# A nanobody against a PAS domain from Oscillatoriales

The target, a PAS domain-containing protein from Oscillatoriales, presents a chemically mixed site. Greasy and acidic side chains sit together on helical surface, next to a β-strand whose backbone offers hydrogen bonds. A nanobody has to reconcile these different demands in a small space. All structures here are models, and the binding outcomes are predicted from them rather than measured.

Target sequence: MYPSYIAGTDQLYPDDNLPLERAWRGESVVVDDIEVHQPDRIIPVEARARPIHDAHGNITFAITTFQDINERQKAEA

Starting nanobody: QVQLAETGGGLVQPGGARTLSCAASESSIIYYNMGWYRQAPGKPRELVAEISTGGKAKYGDSLKGRFTISRDNAANTVNLQMNNLAPEDTALYYCNAIRRLGNALRGYWGQGTQVTVSS

Folding the sequences together gives this model.
Amino acid sequence: MYPSYIAGTDQLYPDDNLPLERAWRGESVVVDDIEVHQPDRIIPVEARARPIHDAHGNITFAITTFQDINERQKAEA
Amino acid sequence: QVQLAETGGGLVQPGGARTLSCAASESSIIYYNMGWYRQAPGKPRELVAEISTGGKAKYGDSLKGRFTISRDNAANTVNLQMNNLAPEDTALYYCNAIRRLGNALRGYWGQGTQVTVSS
């Protein structure tokens, strides 16, 4: 798994602020302040995360998805 | 899939101590981060303690070093030692097991055990 950084910095993304961790705590989040550092490139991503509740209201899953937003960011520049 | 059963709750006098135990079945806890949460009436469920697969513990902010989590992978159990209990510790205490599966966390909960500290 490749490390994630706060976009535009050399700071590792804080573990307790990762979208998946926030979702486990009950937040549904959409963020775009994450860059994934691969060996030969940096990928800006939009991360989405949300909890999934069972019939009793307990969170039994948290899920996250990442979308490469490099082309979107070029268009916005 | 893992099944979790909490024991050790009950009535405790202020300043007292209690050990909660969580027995896991259907799967080994070696694959799971294990934790204890609590919920008092009318309040949201809050983290009490968590212990990683590697044995590193993390505690909720309000506990002031009074609680200790431990795991026994061979016995498939997780324990919570609670010391110097006060009425504000009265709550339903839940055991929890969490496993990372790629882009998801999968979690399981016990039914809870009640700890009541007399006022």

Numbering runs sequentially along each chain and follows no antibody scheme. The target's site includes helical D16, L20, E21 and W24, strand residues T60 to T64 and F66, and loop residues M1, N58 and I59.

At the start, the nanobody's CDR3 runs along the target strand from N103 to G107, while its I98, R100 and L105 face the helix. Framework residues Y37, R45 and W109 reach the target's W24, N58 and I59. Every mutation below is in the nanobody's CDR3, and each mutant is compared with the parent sequence, the best design up to that point.

## Mutant 1

I98M, L105M and G107H give a far poorer predicted binder. In the parent, I98 and L105 lie against the target's W24, and the G107 backbone hydrogen-bonds to target T60. The mutant has no reliable placement, so its contacts cannot be read. Histidine may crowd the strand where glycine fits, though the flexible methionines could also be responsible.

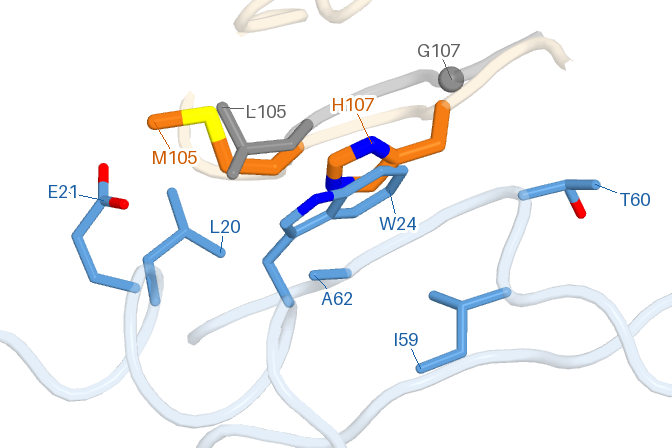
L105M and G107H overlaid on the parent's pose near target L20, W24 and T60, with old side chains gray, new ones orange and target residues blue. Throughout, dashed lines are the polar contacts of just the one model drawn; the text goes by what most predictions agree on, which may be fewer bonds.

## Mutant 2

With N96G and N103H, the nanobody is a much poorer predicted binder. N96 only grazes the target's W24, whereas N103 rests on target T64 and pairs with its backbone. The model no longer docks convincingly. Glycine might loosen the base of CDR3, or the histidine ring might sit badly on the strand.

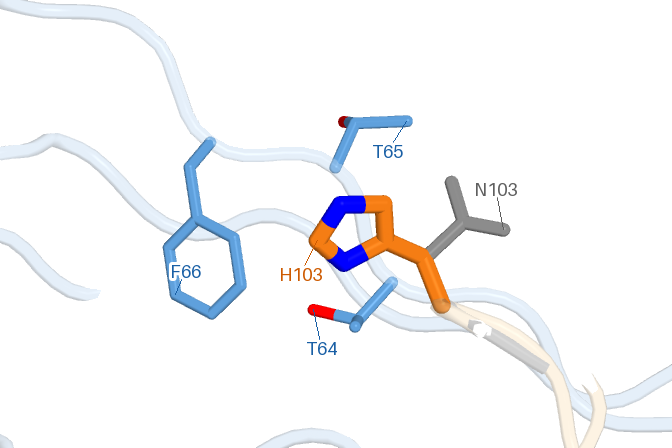
N103H beside target T64, T65 and F66.

## Mutant 3

R100K with N103Q makes a poorer predicted binder. Q103 preserves both the backbone bond and the packing with target T64, but K100 only brushes target L20, which arginine leaned against. The charge is unchanged, so reduced coverage of that leucine is a plausible cause, although the glutamine may contribute.

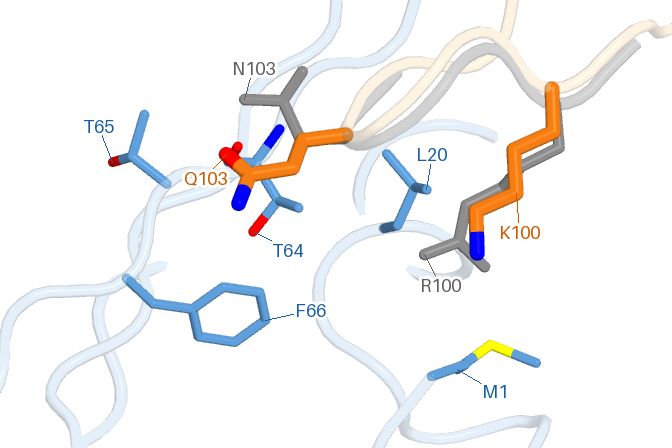
N103Q and R100K with target M1, L20, T64 and F66.

## Mutant 4

The combination I98F, R100M, N103Y and R106M is a far poorer predicted binder. It alters the parent's contacts with target W24, L20 and T64, and removes R106, which covers target F61 and hydrogen-bonds to the T60 backbone. With helix and strand contacts changed together and no dependable pose, the cause remains open.

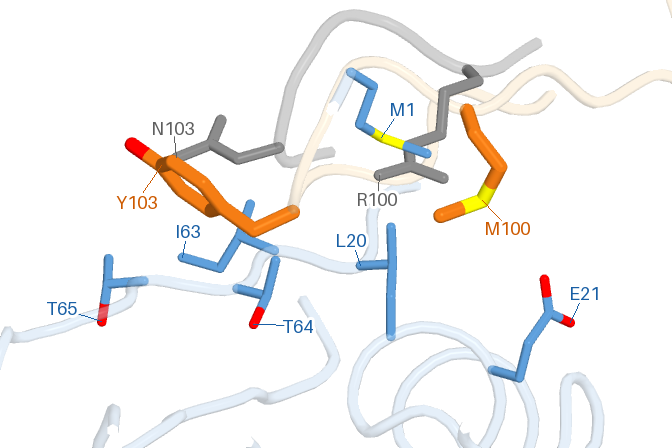
N103Y and R100M superimposed on the parent's pose near target L20, I63 and T64.

## Mutant 5

I98M, N103Y, R106K and G107R also yield a much poorer predicted binder. The last three positions all hydrogen-bond to the target strand in the parent, and the mutant's placement is uncertain. Lysine keeps the charge at 106, so that alone is not enough in this combination. Added bulk at 103 or 107 may disturb the pairing.

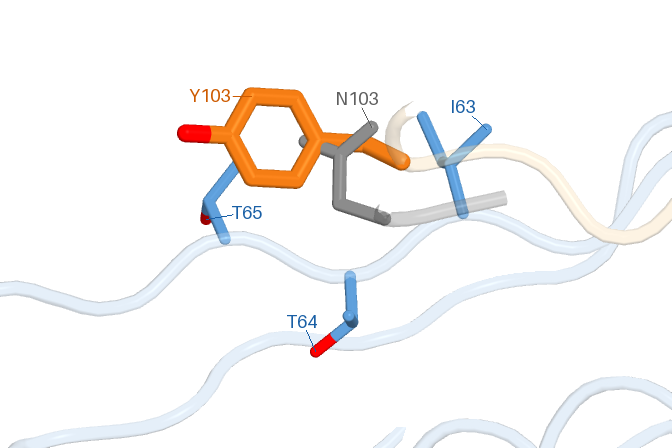
N103Y placed on the parent's pose by target I63, T64 and T65.

## Mutant 6

Introducing I98Y, A104K, L105F and G107L produces a far poorer predicted binder, with no settled pose. All four side chains grow, including the small A104 against target I63 and G107 beside target T60. Aromatic rings could suit the target's W24, but any benefit may be hidden by crowding along the strand.

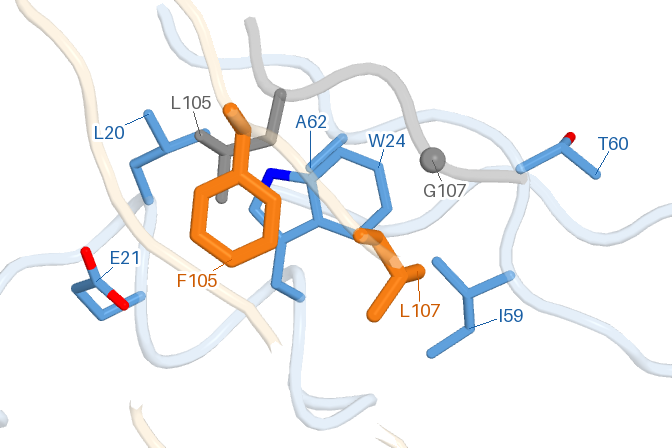
L105F and G107L among target L20, E21, W24 and T60.

## Mutant 7

R100K and R106Y leave the nanobody a much poorer predicted binder, without a credible docking position. R100K also appears in mutant 3, which stays docked, so suspicion falls on R106Y. Tyrosine might cover target F61, but may be unable to reproduce arginine's hydrogen bond to the target T60 backbone.

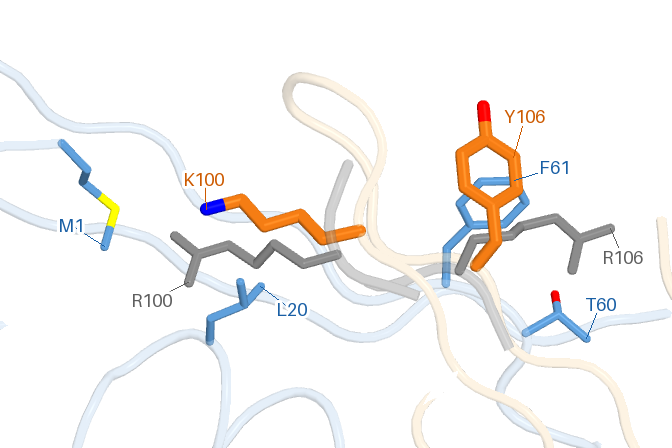
R106Y and R100K overlaid on the parent's pose near target L20, T60 and F61.

## Mutant 8

A far poorer predicted binder results from R100M, A104V, L105N and R106Q. In the parent, L105 bridges the target's L20 and W24 while its backbone bonds to target A62. Polar asparagine is probably a weak match for that greasy surface, but the pose is unresolved and the other mutations cannot be cleared.

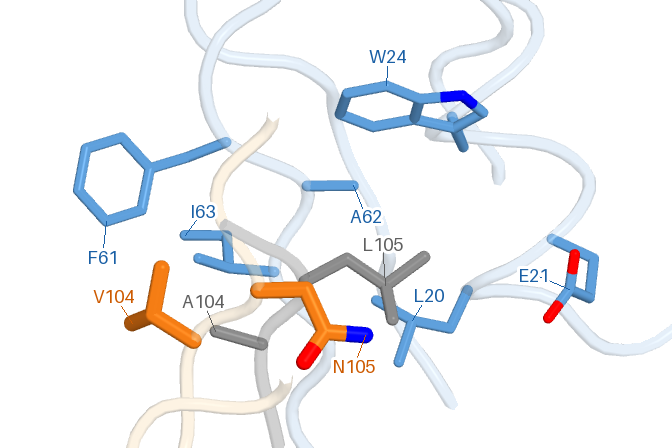
L105N and A104V set on the parent's pose with target L20, W24, A62 and I63.

## Mutant 9

The pair A104L and L105T is a much poorer predicted binder and finds no consistent position on the target. It adds bulk against target I63 while shortening the side chain that spans target L20 and W24. Either crowding at the strand or lost coverage of the helix could explain the result.

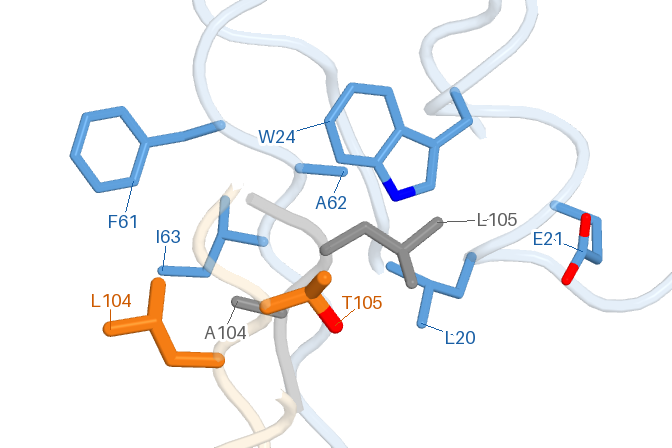
L105T and A104L near target L20, W24, A62 and I63.

## Mutant 10

N103V, A104V and G107Q make a far poorer predicted binder. The parent touches target T64, I63 and T60 through these positions, and the mutant cannot be placed with confidence. Valine generally suits β-strands, so the difficulty may instead be a lack of room at 104 or 107.

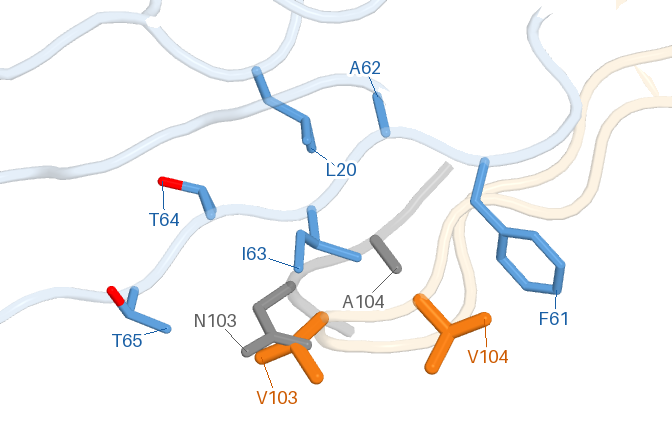
N103V and A104V superimposed on the parent's pose along target A62, I63 and T64.

## Mutant 11

I98V and L105F give a better predicted binder. V98 still meets the target's W24. F105 retains the contacts with target L20 and W24 and the backbone bond to A62, and now reaches E21 too. The broader ring probably covers more helix, though the valine's share is unknown. L105F also occurs in mutant 6, which suggests that its companions, or the combination, caused that loss. This mutant becomes the parent sequence.

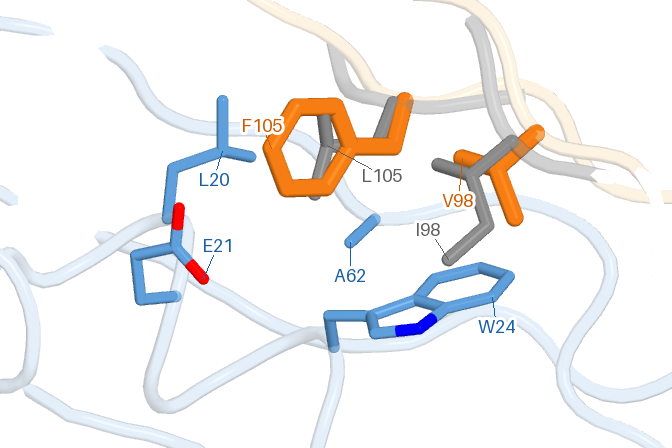
L105F and I98V against target L20, E21, W24 and A62.

## Mutant 12

Adding N96Q, V98Y and N103L makes a better predicted binder again. Q96 lightly touches target I59 as well as W24, and Y98 takes over the packing against W24. L103 keeps the backbone bond and side-chain contact with target T64 and extends to F66. Leucine against phenylalanine is a plausible hydrophobic gain, but it is not tested alone. All three mutations are carried forward.

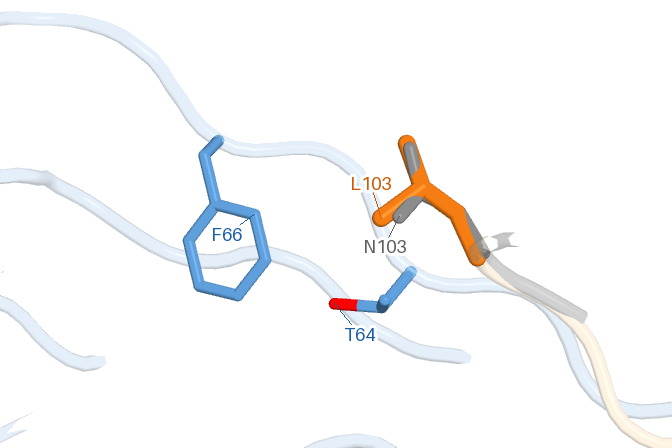
N103L next to target T64 and F66.

## Mutant 13

With F105Y and G107R, the design is a far poorer predicted binder and loses its defined pose. Tyrosine adds only a hydroxyl to the ring lying on target L20, E21 and W24, while arginine puts a long side chain beside target T60. Every mutant so far that replaces G107 fares badly, making it the likelier cause, although it is never changed alone.

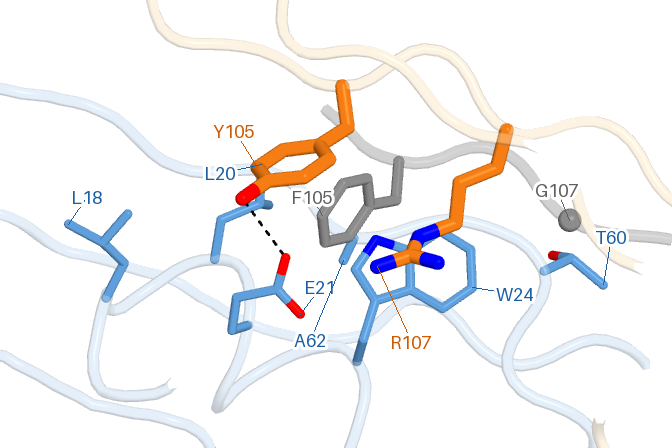
F105Y and G107R with target L20, E21, W24 and T60.

## Mutant 14

Y98W and R100Y produce a much poorer predicted binder. The parent's residues contact target W24 and L20 respectively, and no trustworthy pose shows what their replacements do. Two large rings close to F105 may compete for space. The mutant also gives up a positive charge near the acidic helix.

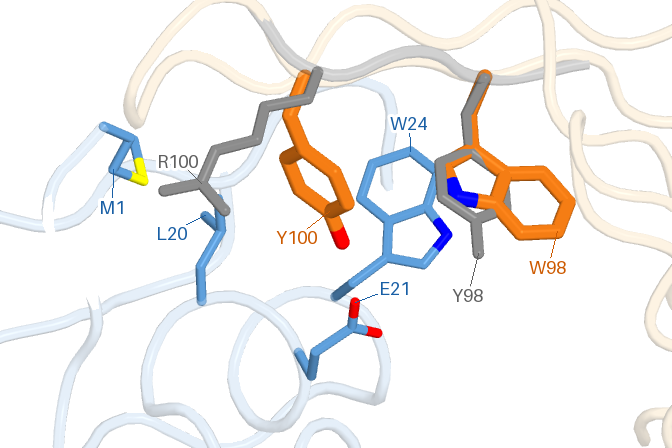
R100Y and Y98W overlaid on the parent's pose near target M1, L20, E21 and W24.

## Mutant 15

The set R100W, G102F and F105G is a far poorer predicted binder, with uncertain docking. Glycine at 105 removes the ring covering target L20, E21 and W24, and new rings elsewhere evidently do not compensate. G102 has no persistent target contact, but its flexibility may help the loop turn.

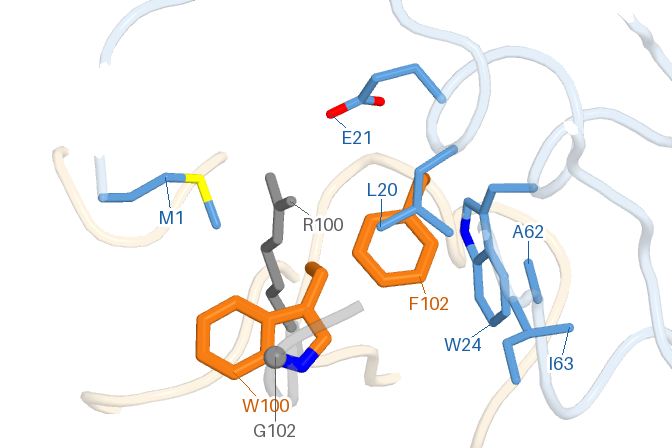
R100W and G102F placed on the parent's pose near target M1, L20 and I63.

## Mutant 16

Q96N, Y98R, R100Y and F105W together give a better predicted binder. The restored N96 now sits against target W24. R98 keeps its contact with that ring and forms a salt bridge with target E21, while Y100 covers target M1 as well as L20. W105 retains the phenylalanine's contacts and adds packing on target A62 and a hydrogen bond to E21, which an indole NH can donate. Framework Y37 and W109 regain their contacts with target W24.

R100Y is shared with mutant 14, so its effect appears to depend on its neighbors. Pairing the target's E21 is an attractive explanation, but no mutation can take sole credit. This becomes the new parent sequence.

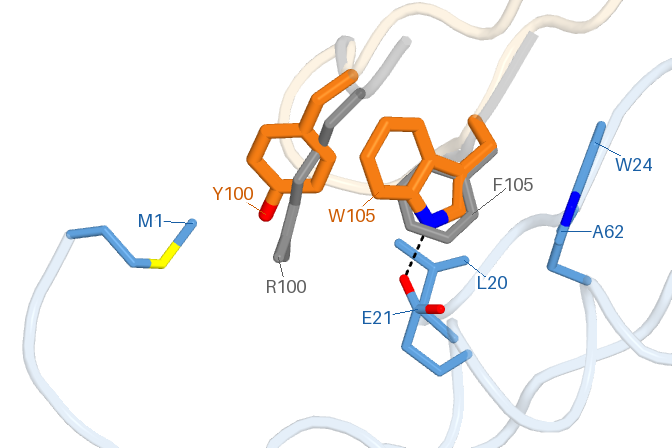
F105W and R100Y among target M1, L20, E21, W24 and A62.

## Mutant 17

N96F, R98T and G102M turn the design into a much poorer predicted binder, lacking a reliable pose. Threonine cannot make the salt bridge with target E21, although earlier parents dock with neutral residues at 98. Phenylalanine crowding target W24, or methionine restricting the turn at 102, may therefore matter too.

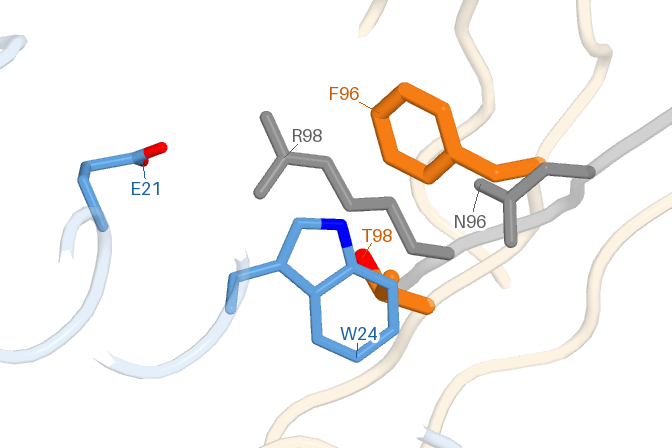
R98T and N96F beside target E21 and W24.

## Mutant 18

Y100N, L103E, W105G and R106W yield a far poorer predicted binder that the model cannot position securely. The mutations strip away the rings covering the target helix, put a charge where leucine meets target F66, and replace the arginine bonded to target T60. Any of these could be costly.

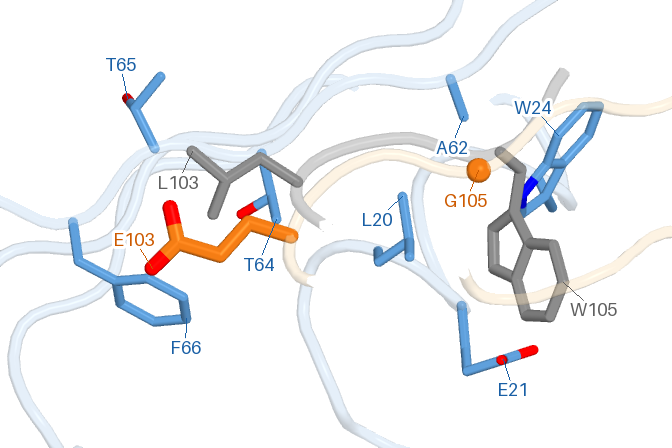
W105G and L103E with target L20, W24, T64 and F66.

## The resulting design

Mutant 16 is the best overall and a far better predicted binder than the starting nanobody. It differs from the start by I98R, R100Y, N103L and L105W. Its interface is modeled with confidence and also includes a salt bridge from the nanobody's CDR2 residue K58 to target D16.

Final sequence: QVQLAETGGGLVQPGGARTLSCAASESSIIYYNMGWYRQAPGKPRELVAEISTGGKAKYGDSLKGRFTISRDNAANTVNLQMNNLAPEDTALYYCNARRYLGLAWRGYWGQGTQVTVSS

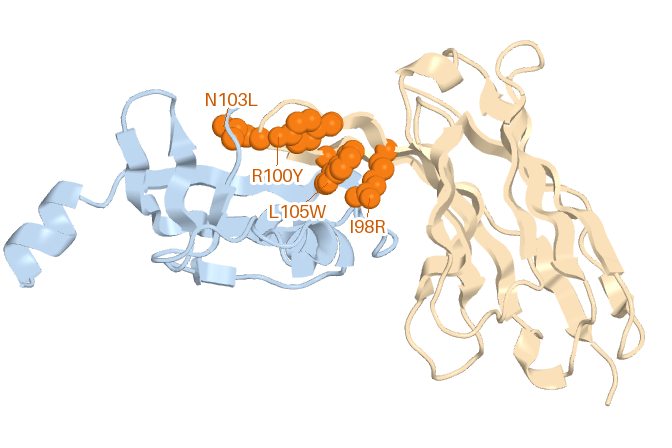
The final complex, with the target pale blue, the nanobody pale orange and side chains that differ from the start shown as orange spheres.

## What this target wants

On the helix, the predictions favor a large aromatic at nanobody position 105, spanning target L20, E21 and W24. The best combination uses tryptophan there, arginine at 98 to pair with target E21, and tyrosine at 100 over target M1 and L20. N96 and framework Y37 and W109 surround the target's W24, while framework R45 bonds to target N58.

Along the strand, they favor keeping the backbone bonds from nanobody positions 103, 105 and 107 to target T64, A62 and T60. Leucine at 103 reaches target F66, alanine at 104 fits against I63, arginine at 106 engages T60 and F61, and 107 remains glycine.

The modeled results argue against enlarging 102, 104 or 107, replacing R106, or putting a small or short polar residue at 105. These changes only ever occur alongside others, so each warning is an inference from combinations.